Biochemist: This site on the archaeal VapC9 PIN-like domain-containing protein mixes prolines and aliphatic side chains with charges of both signs. How does an antibody Fv cover the nonpolar surface while accommodating those charges?

The target is: MALSAGEPVPDLLIDACGWVAVVDARINIDLEIERTIGPANWILPAQAKEEIERLAKARNDLLLDLLTTRVTVIDSEDGHTDDVLVHLAQRLEAPVLTVDKNLKRRLTAVGCAYLEVVRDRSLRLVD

The starting Fv is: VH: QITLKESGPTLVKPTQTLTLTCTFSGFKRTKSLLVFSWIRQPPGKALEWLASIRLKGGKYYNPSLKSRLTVTKDTSKNQVVLTMTNMDPVDTATYYCARGRYLLPEYWGQGTLVTVSS VL: DIQMTQSPSSLSTSVGDRVTITCRASQDIGIPVAWYQQKPGKAPKLLIYDADVLHSGVASRFSGSGSGTDFTFTISSLQPEDVATYFCQQYDRLPPTFGQGTKLEIK

Folding the sequences together gives this model.
């Protein structure tokens, strides 16, 4: 890490579908996040955590274990996951990792950025 | 409209400390993702990245020059400041301020030529 | 550090011609490669990032391609205003590094 010790870094909000896409594409998420936005604090809304847990069970996959070593969970907001993500993105000025076209459109409409998975197994910042 | 302007001395003597100020205006993007960079270009040579600073966050330095460089910010004045110690004639270059993404300058100032000579 | 090696170092061609400039990275860097245009006495202007994404406001005759170690920048039909020096840059890892440039002239 090239960052000075103790310096603040941006937050990155994680949507369940974004995490699943990263895992399915076998992306080195640490490298890809760093090369796009630099070192970041990974934030997972409780609603997205519940969705990942459901998907991990359905897929017989340890998605949650890989993610839980990396994130801070926020359980401070009620509502549907997409609404919470848009609100948090605005409040924290944070990009969202997502592949959901509707969420991308909503984020763009309110001036928020997102990280998406591209076909060549990389992340791309869209602002 | 995004603008950046470098200011500071154009002539510096060897061993002196260079201080350059970048004054910026205009934002199109989430402030937490904004990064300002200092890049130099010696006459007829390739661009060399010196340092970056996040508008809301940390700093990054070229390892080969880290002991000589300090980058700071004053957000109330919309300024980023580069300090480079122990200047030498080989440091003669045009110095640019730029704004963009992490390690990717997107918008550049016009640059300021700094000549280091006796 | 990652070295970026451009080819050719200079190029002279005619208005309307297709121009191709290449850049080779000393290690596999994926896709975070940018291309800049710099006219004499002016700051660089970002044209392409992520190897093939056109930066905002950049003319469609400019394009890029490549991944890994080999990257190509193309002007589909050279215009008089395209006379400049062109640089590649990697931003895969610290420190970001630039190619030495390709000086483009019109015959």
């Amino acid at each position: 890490m090239a960052l000075s010790a103790g310096e603040p870094v941006p937050d990155l909000l994680i949507d369940a579908c974004g995490w699943v896409a990263v895992v399915d594409a076998r992306i080195n998420i640490d490298l890809e996040i760093e090369r796009t936005i630099g070192p970041a604090n990974w934030i997972l809304p409780a609603q997205a955590k519940e969705e990942i847990e459901r998907l991990a069970k359905a897929r017989n996959d340890l998605l949650l274990d890989l993610l839980t070593t990396r994130v801070t969970v926020i359980d401070s907001e009620d509502g549907h996951t997409d609404d919470v993500l848009v609100h948090l993105a605005q409040r924290l000025e944070a990009p969202v990792l997502t592949v959901d076209k509707n969420l991308k459109r909503r984020l763009t409409a309110v001036g928020c950025a997102y990280l998406e998975v591209v076909r060549d197994r990389s992340l791309r910042l869209v602002d | 409209q995004i603008t950046l302007k470098e200011s500071g001395p154009t002539l510096v003597k060897p061993t002196q400390t260079l201080t350059l100020t970048c004054t910026f205006s205009g934002f199109k993007r989430t402030k937490s993702l904004l990064v300002f960079s200092w890049i130099r270009q010696p006459p007829g040579k390739a661009l060399e990245w010196l340092a970056s600073i996040r508008l809301k966050g940390g700093k990054y330095y070229n390892p080969s020059l880290k002991s000589r460089l300090t980058v700071t910010k004053d957000t109330s004045k919309n300024q980023v400041v580069l300090t480079m110690t122990n200047m030498d004639p080989v440091d003669t270059a045009t110095y640019y301020c730029a704004r963009g993404r992490y390690l990717l300058p997107e918008y550049w100032g016009q640059g300021t030529l700094v000549t280091v000579s006796s | 550090d990652i070295q970026m090696t451009q080819s050719p170092s200079s190029l002279s061609t005619s208005v309307g011609d297709r121009v191709t400039i290449t850049c080779r990275a000393s290690q596999d860097i994926g896709i975070p490669v940018a291309w800049y245009q710099q006219k004499p006495g002016k700051a660089p202007k970002l044209l392409i990032y992520d190897a093939d994404v056109l930066h905002s406001g950049v003319a469609s005759r400019f394009s890029g391609s490549g991944s890994g170690t080999d990257f190509t920048f193309t002007i589909s039909s050279l215009q008089p205003e395209d006379v400049a020096t062109y640089f590649c840059q990697q931003y895969d890892r610290l420190p970001p590094t630039f190619g030495q440039g390709t000086k483009l002239e019109i015959k």

Structural biologist: All structures and binding outcomes here are computed, and none is measured. Numbering runs sequentially along each chain. Binder residues carry HC or LC, for heavy or light chain, and unprefixed residues are the target's.

Biochemist: Where does LC p.Ile31Gln land relative to the start?

Structural biologist: On par in the predictions, so the start remains the working design. In CDR-L1, LC Ile31 rests against Ser122, whereas glutamine lies against Arg119 and hydrogen-bonds to it, apparently an even trade.

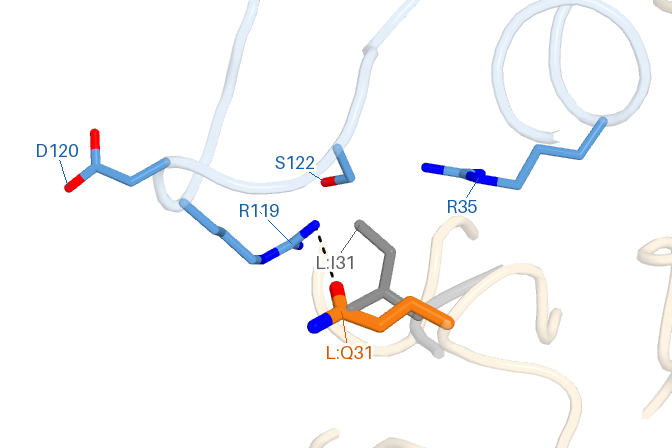
LC p.Ile31Gln, with the old side chain gray, the new one orange, and target Arg119 and Ser122 blue. Dashes in these pictures mark polar contacts in a single prediction; only those that persist from model to model count as bonds in the text.

Biochemist: Is HC p.Thr30Asn predicted to bind more poorly than the working design, or not?

Structural biologist: It is predicted to bind more strongly, and is carried forward. Either CDR-H1 residue only grazes Glu93, Gly111 and Ala113, so local contacts do not explain the gain. Elsewhere, LC Asp50 acquires a salt bridge with Arg124.

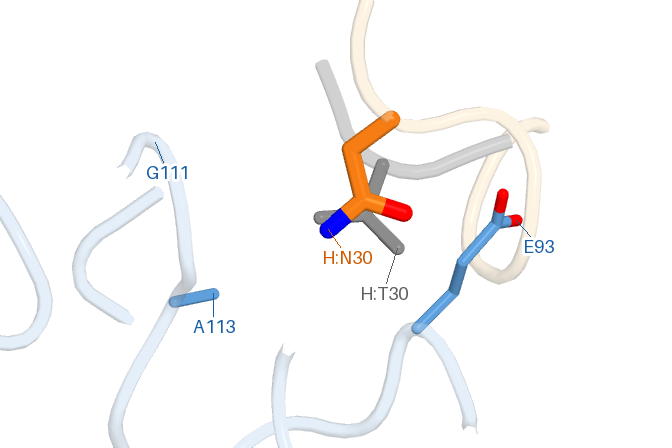
HC p.Thr30Asn with target Glu93, Gly111 and Ala113.

Biochemist: Does HC p.Gly58Tyr + LC p.Asp92Glu bring stronger binding?

Structural biologist: No, predicted binding weakens. In CDR-H2, tyrosine trades glycine's backbone hydrogen bond with Pro8 for packing against Glu7, Val9 and Pro39. In CDR-L3, glutamate turns a marginal Arg35 contact into a salt bridge, but approaches the similarly charged Glu32. HC Lys56 also loses its bridge to Glu93. Either replacement could be responsible.

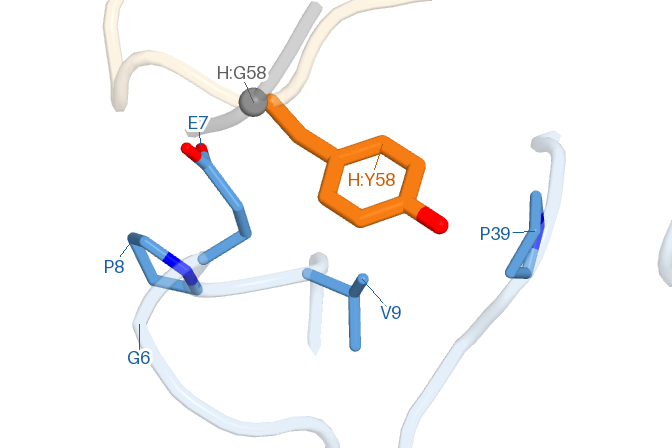
HC p.Gly58Tyr with target Glu7, Pro8, Val9 and Pro39.

Biochemist: After LC p.Asp50Trp, does the binder attach better than before?

Structural biologist: No, it is expected to attach less well. This CDR-L2 aspartate forms salt bridges with Arg35 and Arg124. Tryptophan instead leans on Ser122 and Arg124, and the binder shifts position. Bulk seems a poor substitute for negative charge here.

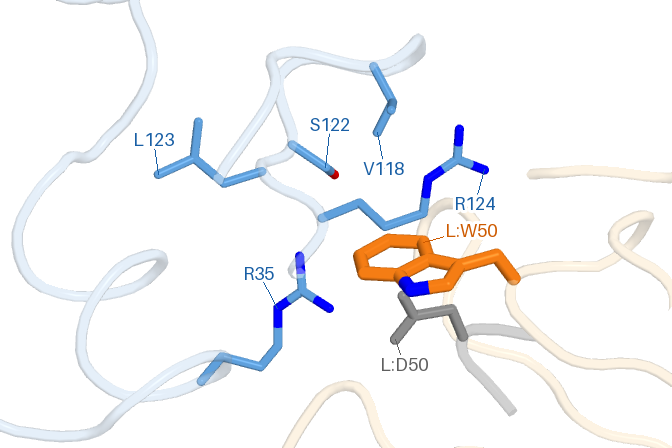
LC p.Asp50Trp with target Arg35, Ser122 and Arg124.

Biochemist: Does HC p.Leu33Lys help or hurt?

Structural biologist: It hurts predicted binding. The CDR-H1 leucine nestles among Pro10, Ile37, Pro95 and Leu125. Lysine leaves them to contact Ala113 and hydrogen-bond to the Gly111 backbone, probably because that nonpolar patch cannot satisfy its charge.

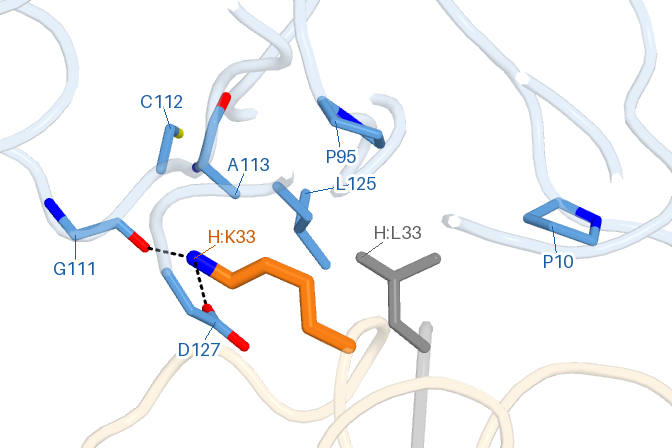
HC p.Leu33Lys with target Pro10, Pro95, Gly111, Ala113 and Leu125.

Biochemist: Where does HC p.Arg101Phe land relative to the working design?

Structural biologist: Below it, as modelled. The CDR-H3 arginine lies against Leu125, hydrogen-bonds to its backbone and pairs with Asp127. Phenylalanine touches both residues but makes neither polar interaction, which likely explains the decline.

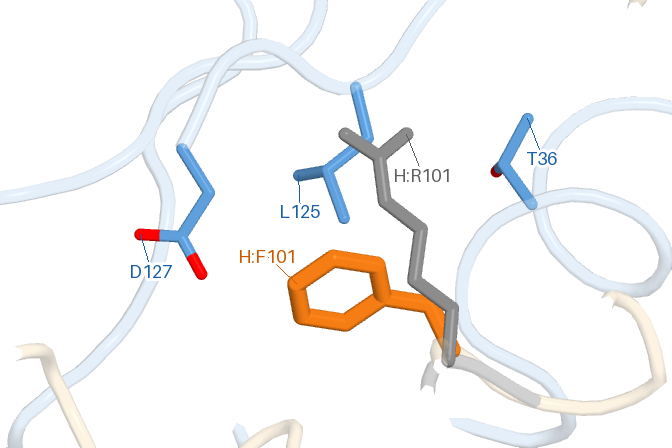
HC p.Arg101Phe with target Leu125 and Asp127.

Biochemist: Is HC p.Arg54Asn + LC p.Tyr91Ala predicted to bind more poorly, or not?

Structural biologist: It is predicted to bind more strongly, and both replacements stay. The CDR-H2 arginine contacts Pro10 and hydrogen-bonds to the Ile37 backbone, while asparagine only brushes Pro8 and Pro10. Nearby HC Lys56 gives up Glu93, settles against those prolines and hydrogen-bonds to the Val9 backbone, perhaps using vacated space. In CDR-L3, tyrosine and alanine alike scarcely reach Arg35. Neither replacement can be credited alone.

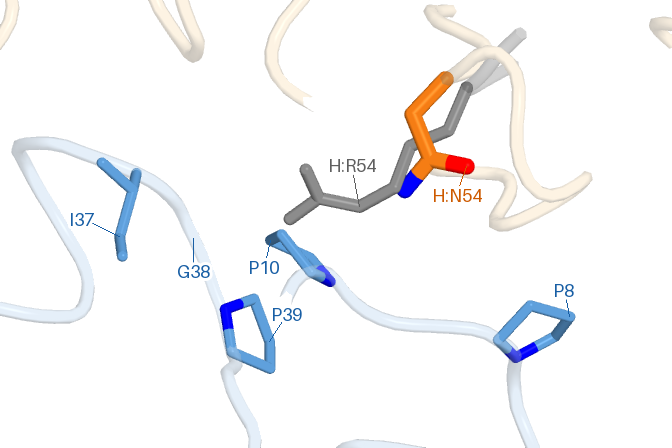
HC p.Arg54Asn with target Pro8, Pro10 and Ile37.

Biochemist: Does HC p.Asn30Trp + HC p.Gly58Tyr bring stronger binding?

Structural biologist: No, predicted binding weakens sharply. Tryptophan, like asparagine, hardly touches Glu93. Tyrosine replaces glycine's now faint Pro8 contact with packing along Glu7, Pro8 and Val9, but HC Lys56 loses Pro10 and LC Asp52 loses its bridge to Arg119. Both variants containing HC Tyr58 decline, suggesting that the loop prefers glycine, though neither isolates it.

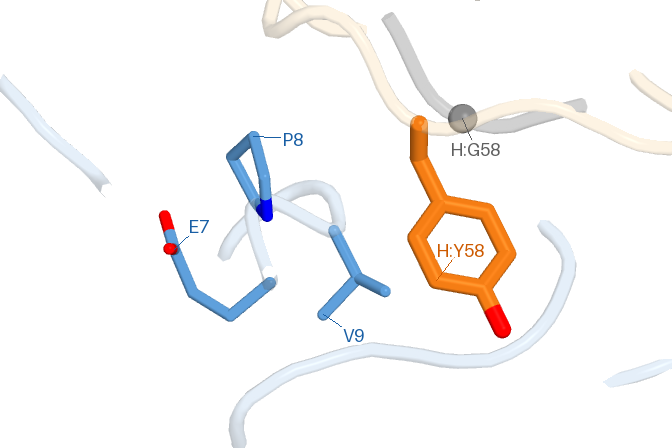
HC p.Gly58Tyr with target Glu7, Pro8 and Val9.

Biochemist: After HC p.Asn30Leu + HC p.Arg101Trp, is attachment better?

Structural biologist: No, it is computed to be far poorer. Leucine loses even asparagine's glancing contacts. Tryptophan presses against Thr36, Arg124 and Leu125 without arginine's hydrogen bond or salt bridge, and the binder moves. That echoes the phenylalanine variant, although leucine may contribute.

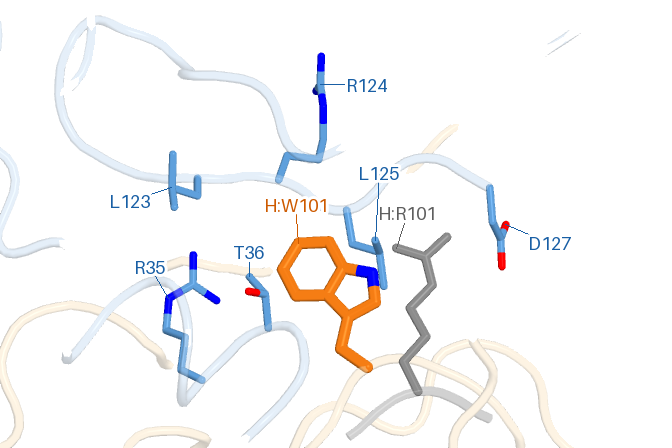
HC p.Arg101Trp with target Thr36, Arg124, Leu125 and Asp127.

Biochemist: Does LC p.Asp52Gln help or hurt?

Structural biologist: It hurts predicted binding badly. The CDR-L2 aspartate forms a salt bridge with Arg119, whereas neutral glutamine finds no lasting partner. Contacts rearrange in both binder chains, suggesting that this charge pair helps position the Fv.

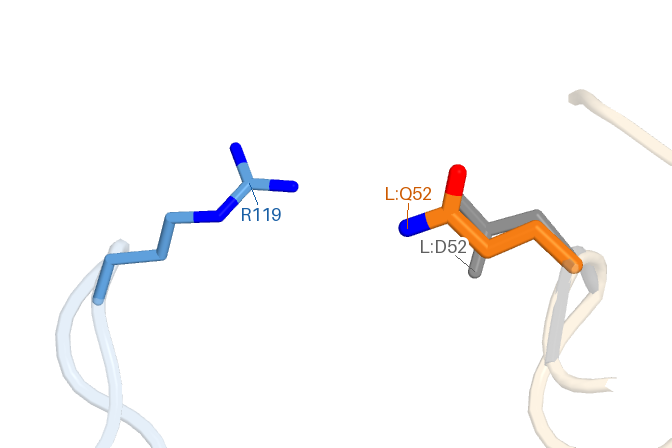
LC p.Asp52Gln with target Arg119, the old binder superimposed on the new pose.

Biochemist: Where does LC p.Asp92Tyr land relative to the working design?

Structural biologist: Above it in the predictions, so it becomes the working design. The CDR-L3 aspartate sits near Glu32, acid against acid, whereas tyrosine packs against Leu31. Relief of repulsion and new nonpolar contact plausibly both help.

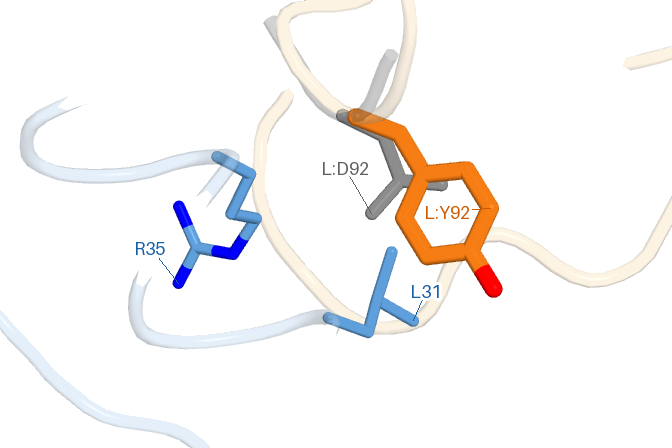
LC p.Asp92Tyr with target Leu31 and Arg35.

Biochemist: Is HC p.Ser32Asn predicted to bind more poorly, or not?

Structural biologist: Predicted binding is comparable, and serine stays. This CDR-H1 serine touches Glu93 and hydrogen-bonds to its backbone. Asparagine bonds to the backbones of both Leu92 and Glu93, but HC Lys56 loses its Pro10 contact and a salt bridge with Asp11, possibly cancelling any benefit.

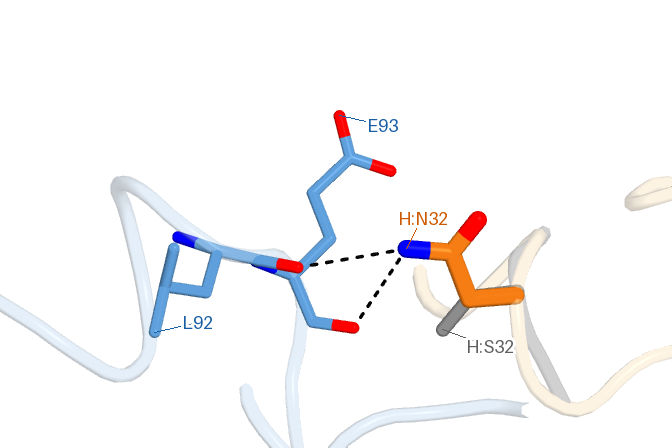
HC p.Ser32Asn with target Leu92 and Glu93.

Biochemist: Does HC p.Ser32Pro bring stronger binding?

Structural biologist: No, modelled binding matches the working design, which stands. Proline keeps the packing against Glu93 without serine's hydrogen bond, so that bond appears dispensable.

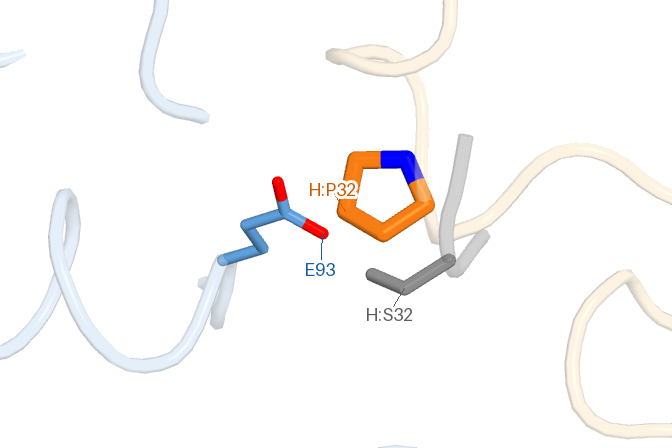
HC p.Ser32Pro with target Glu93.

Biochemist: After HC p.Gly57Leu, does the binder attach better?

Structural biologist: No, it is expected to attach about as before, and glycine stays. Both CDR-H2 residues merely skim Pro8, so the added side chain seems to find little to grip.

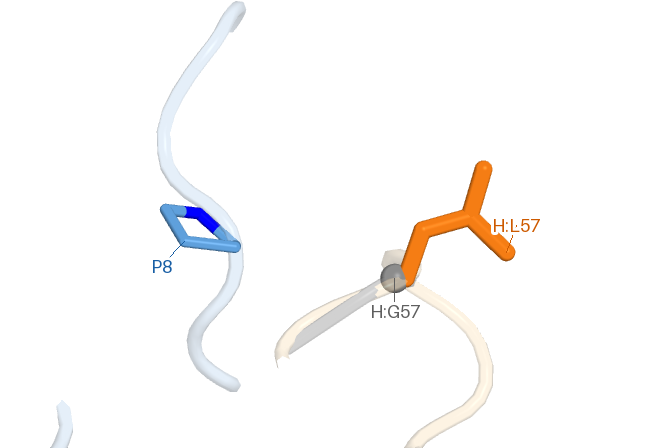
HC p.Gly57Leu with target Pro8.

Biochemist: Does LC p.Tyr49Phe help or hurt?

Structural biologist: Neither, by prediction, so tyrosine remains. This framework position hardly reaches Arg124 with either ring, suggesting that the hydroxyl contributes little.

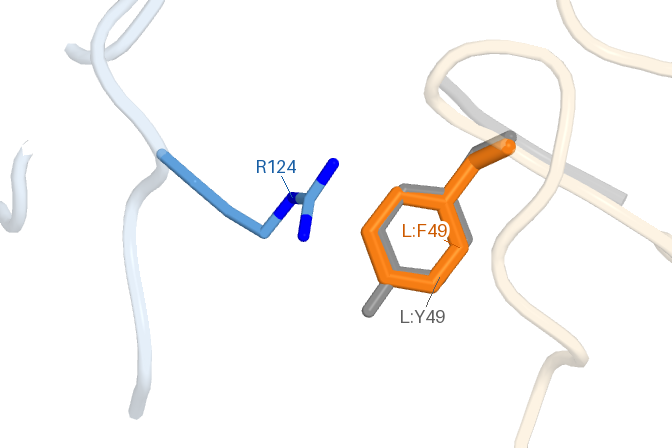
LC p.Tyr49Phe with target Arg124.

Biochemist: Where does HC p.Asn30Met land relative to the working design?

Structural biologist: On par, as computed, and asparagine is retained. It now grazes Ala113 and Asp127, while methionine lies against Glu93 and Cys112. That closer contact brings no evident advantage.

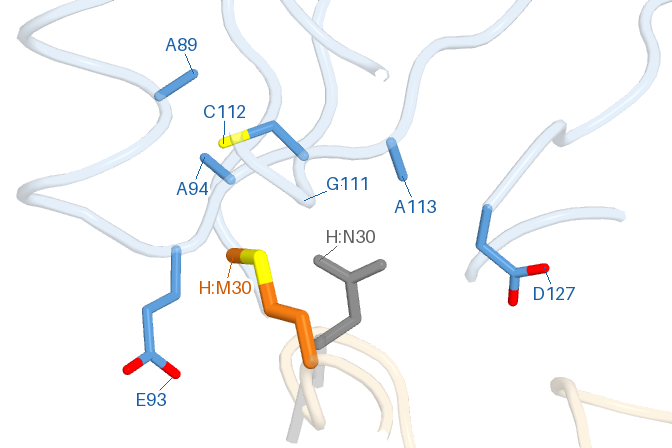
HC p.Asn30Met with target Glu93, Cys112, Ala113 and Asp127.

Biochemist: Which design is best overall?

Structural biologist: The one carrying HC p.Thr30Asn + HC p.Arg54Asn + LC p.Tyr91Ala + LC p.Asp92Tyr. It is predicted to bind far better than the start, with a confidently modelled interface.

Its sequence is: VH: QITLKESGPTLVKPTQTLTLTCTFSGFKRNKSLLVFSWIRQPPGKALEWLASINLKGGKYYNPSLKSRLTVTKDTSKNQVVLTMTNMDPVDTATYYCARGRYLLPEYWGQGTLVTVSS VL: DIQMTQSPSSLSTSVGDRVTITCRASQDIGIPVAWYQQKPGKAPKLLIYDADVLHSGVASRFSGSGSGTDFTFTISSLQPEDVATYFCQQAYRLPPTFGQGTKLEIK

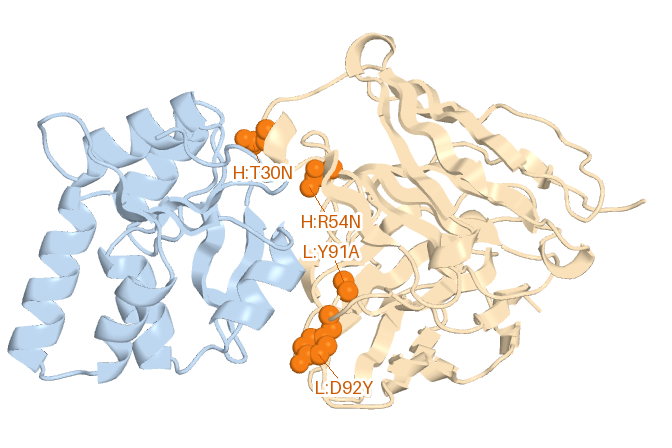
The whole final complex, with the target pale blue, the binder pale orange and side chains that differ from the start as orange spheres.

Biochemist: What does this target want from a binder?

Structural biologist: The predictions favor nonpolar packing supported by matched charges. HC Leu33 supplies a hydrophobic side chain for Pro10, Ile37, Pro95 and Leu125, while HC Tyr102, never varied, covers the helix end around Ile37. HC Arg101 provides a hydrogen-bond donor for the Leu125 backbone and positive charge for Asp127. LC Asp50 and LC Asp52 provide acids for Arg124 and Arg119, whereas LC position 92, near Leu31 and Glu32, does better with tyrosine than aspartate.

They also favor the smaller HC Asn54 and LC Ala91 as a pair, with HC Lys56 reaching from Pro8 to Asp11, and HC Asn30 over threonine for reasons the contacts leave unclear. HC positions 32 and 57 and LC position 49 tolerate the replacements tried. The predictions argue against putting lysine into the hydrophobic patch, exchanging those three charge partners for neutral or aromatic side chains and, less certainly, adding bulk at HC Gly58.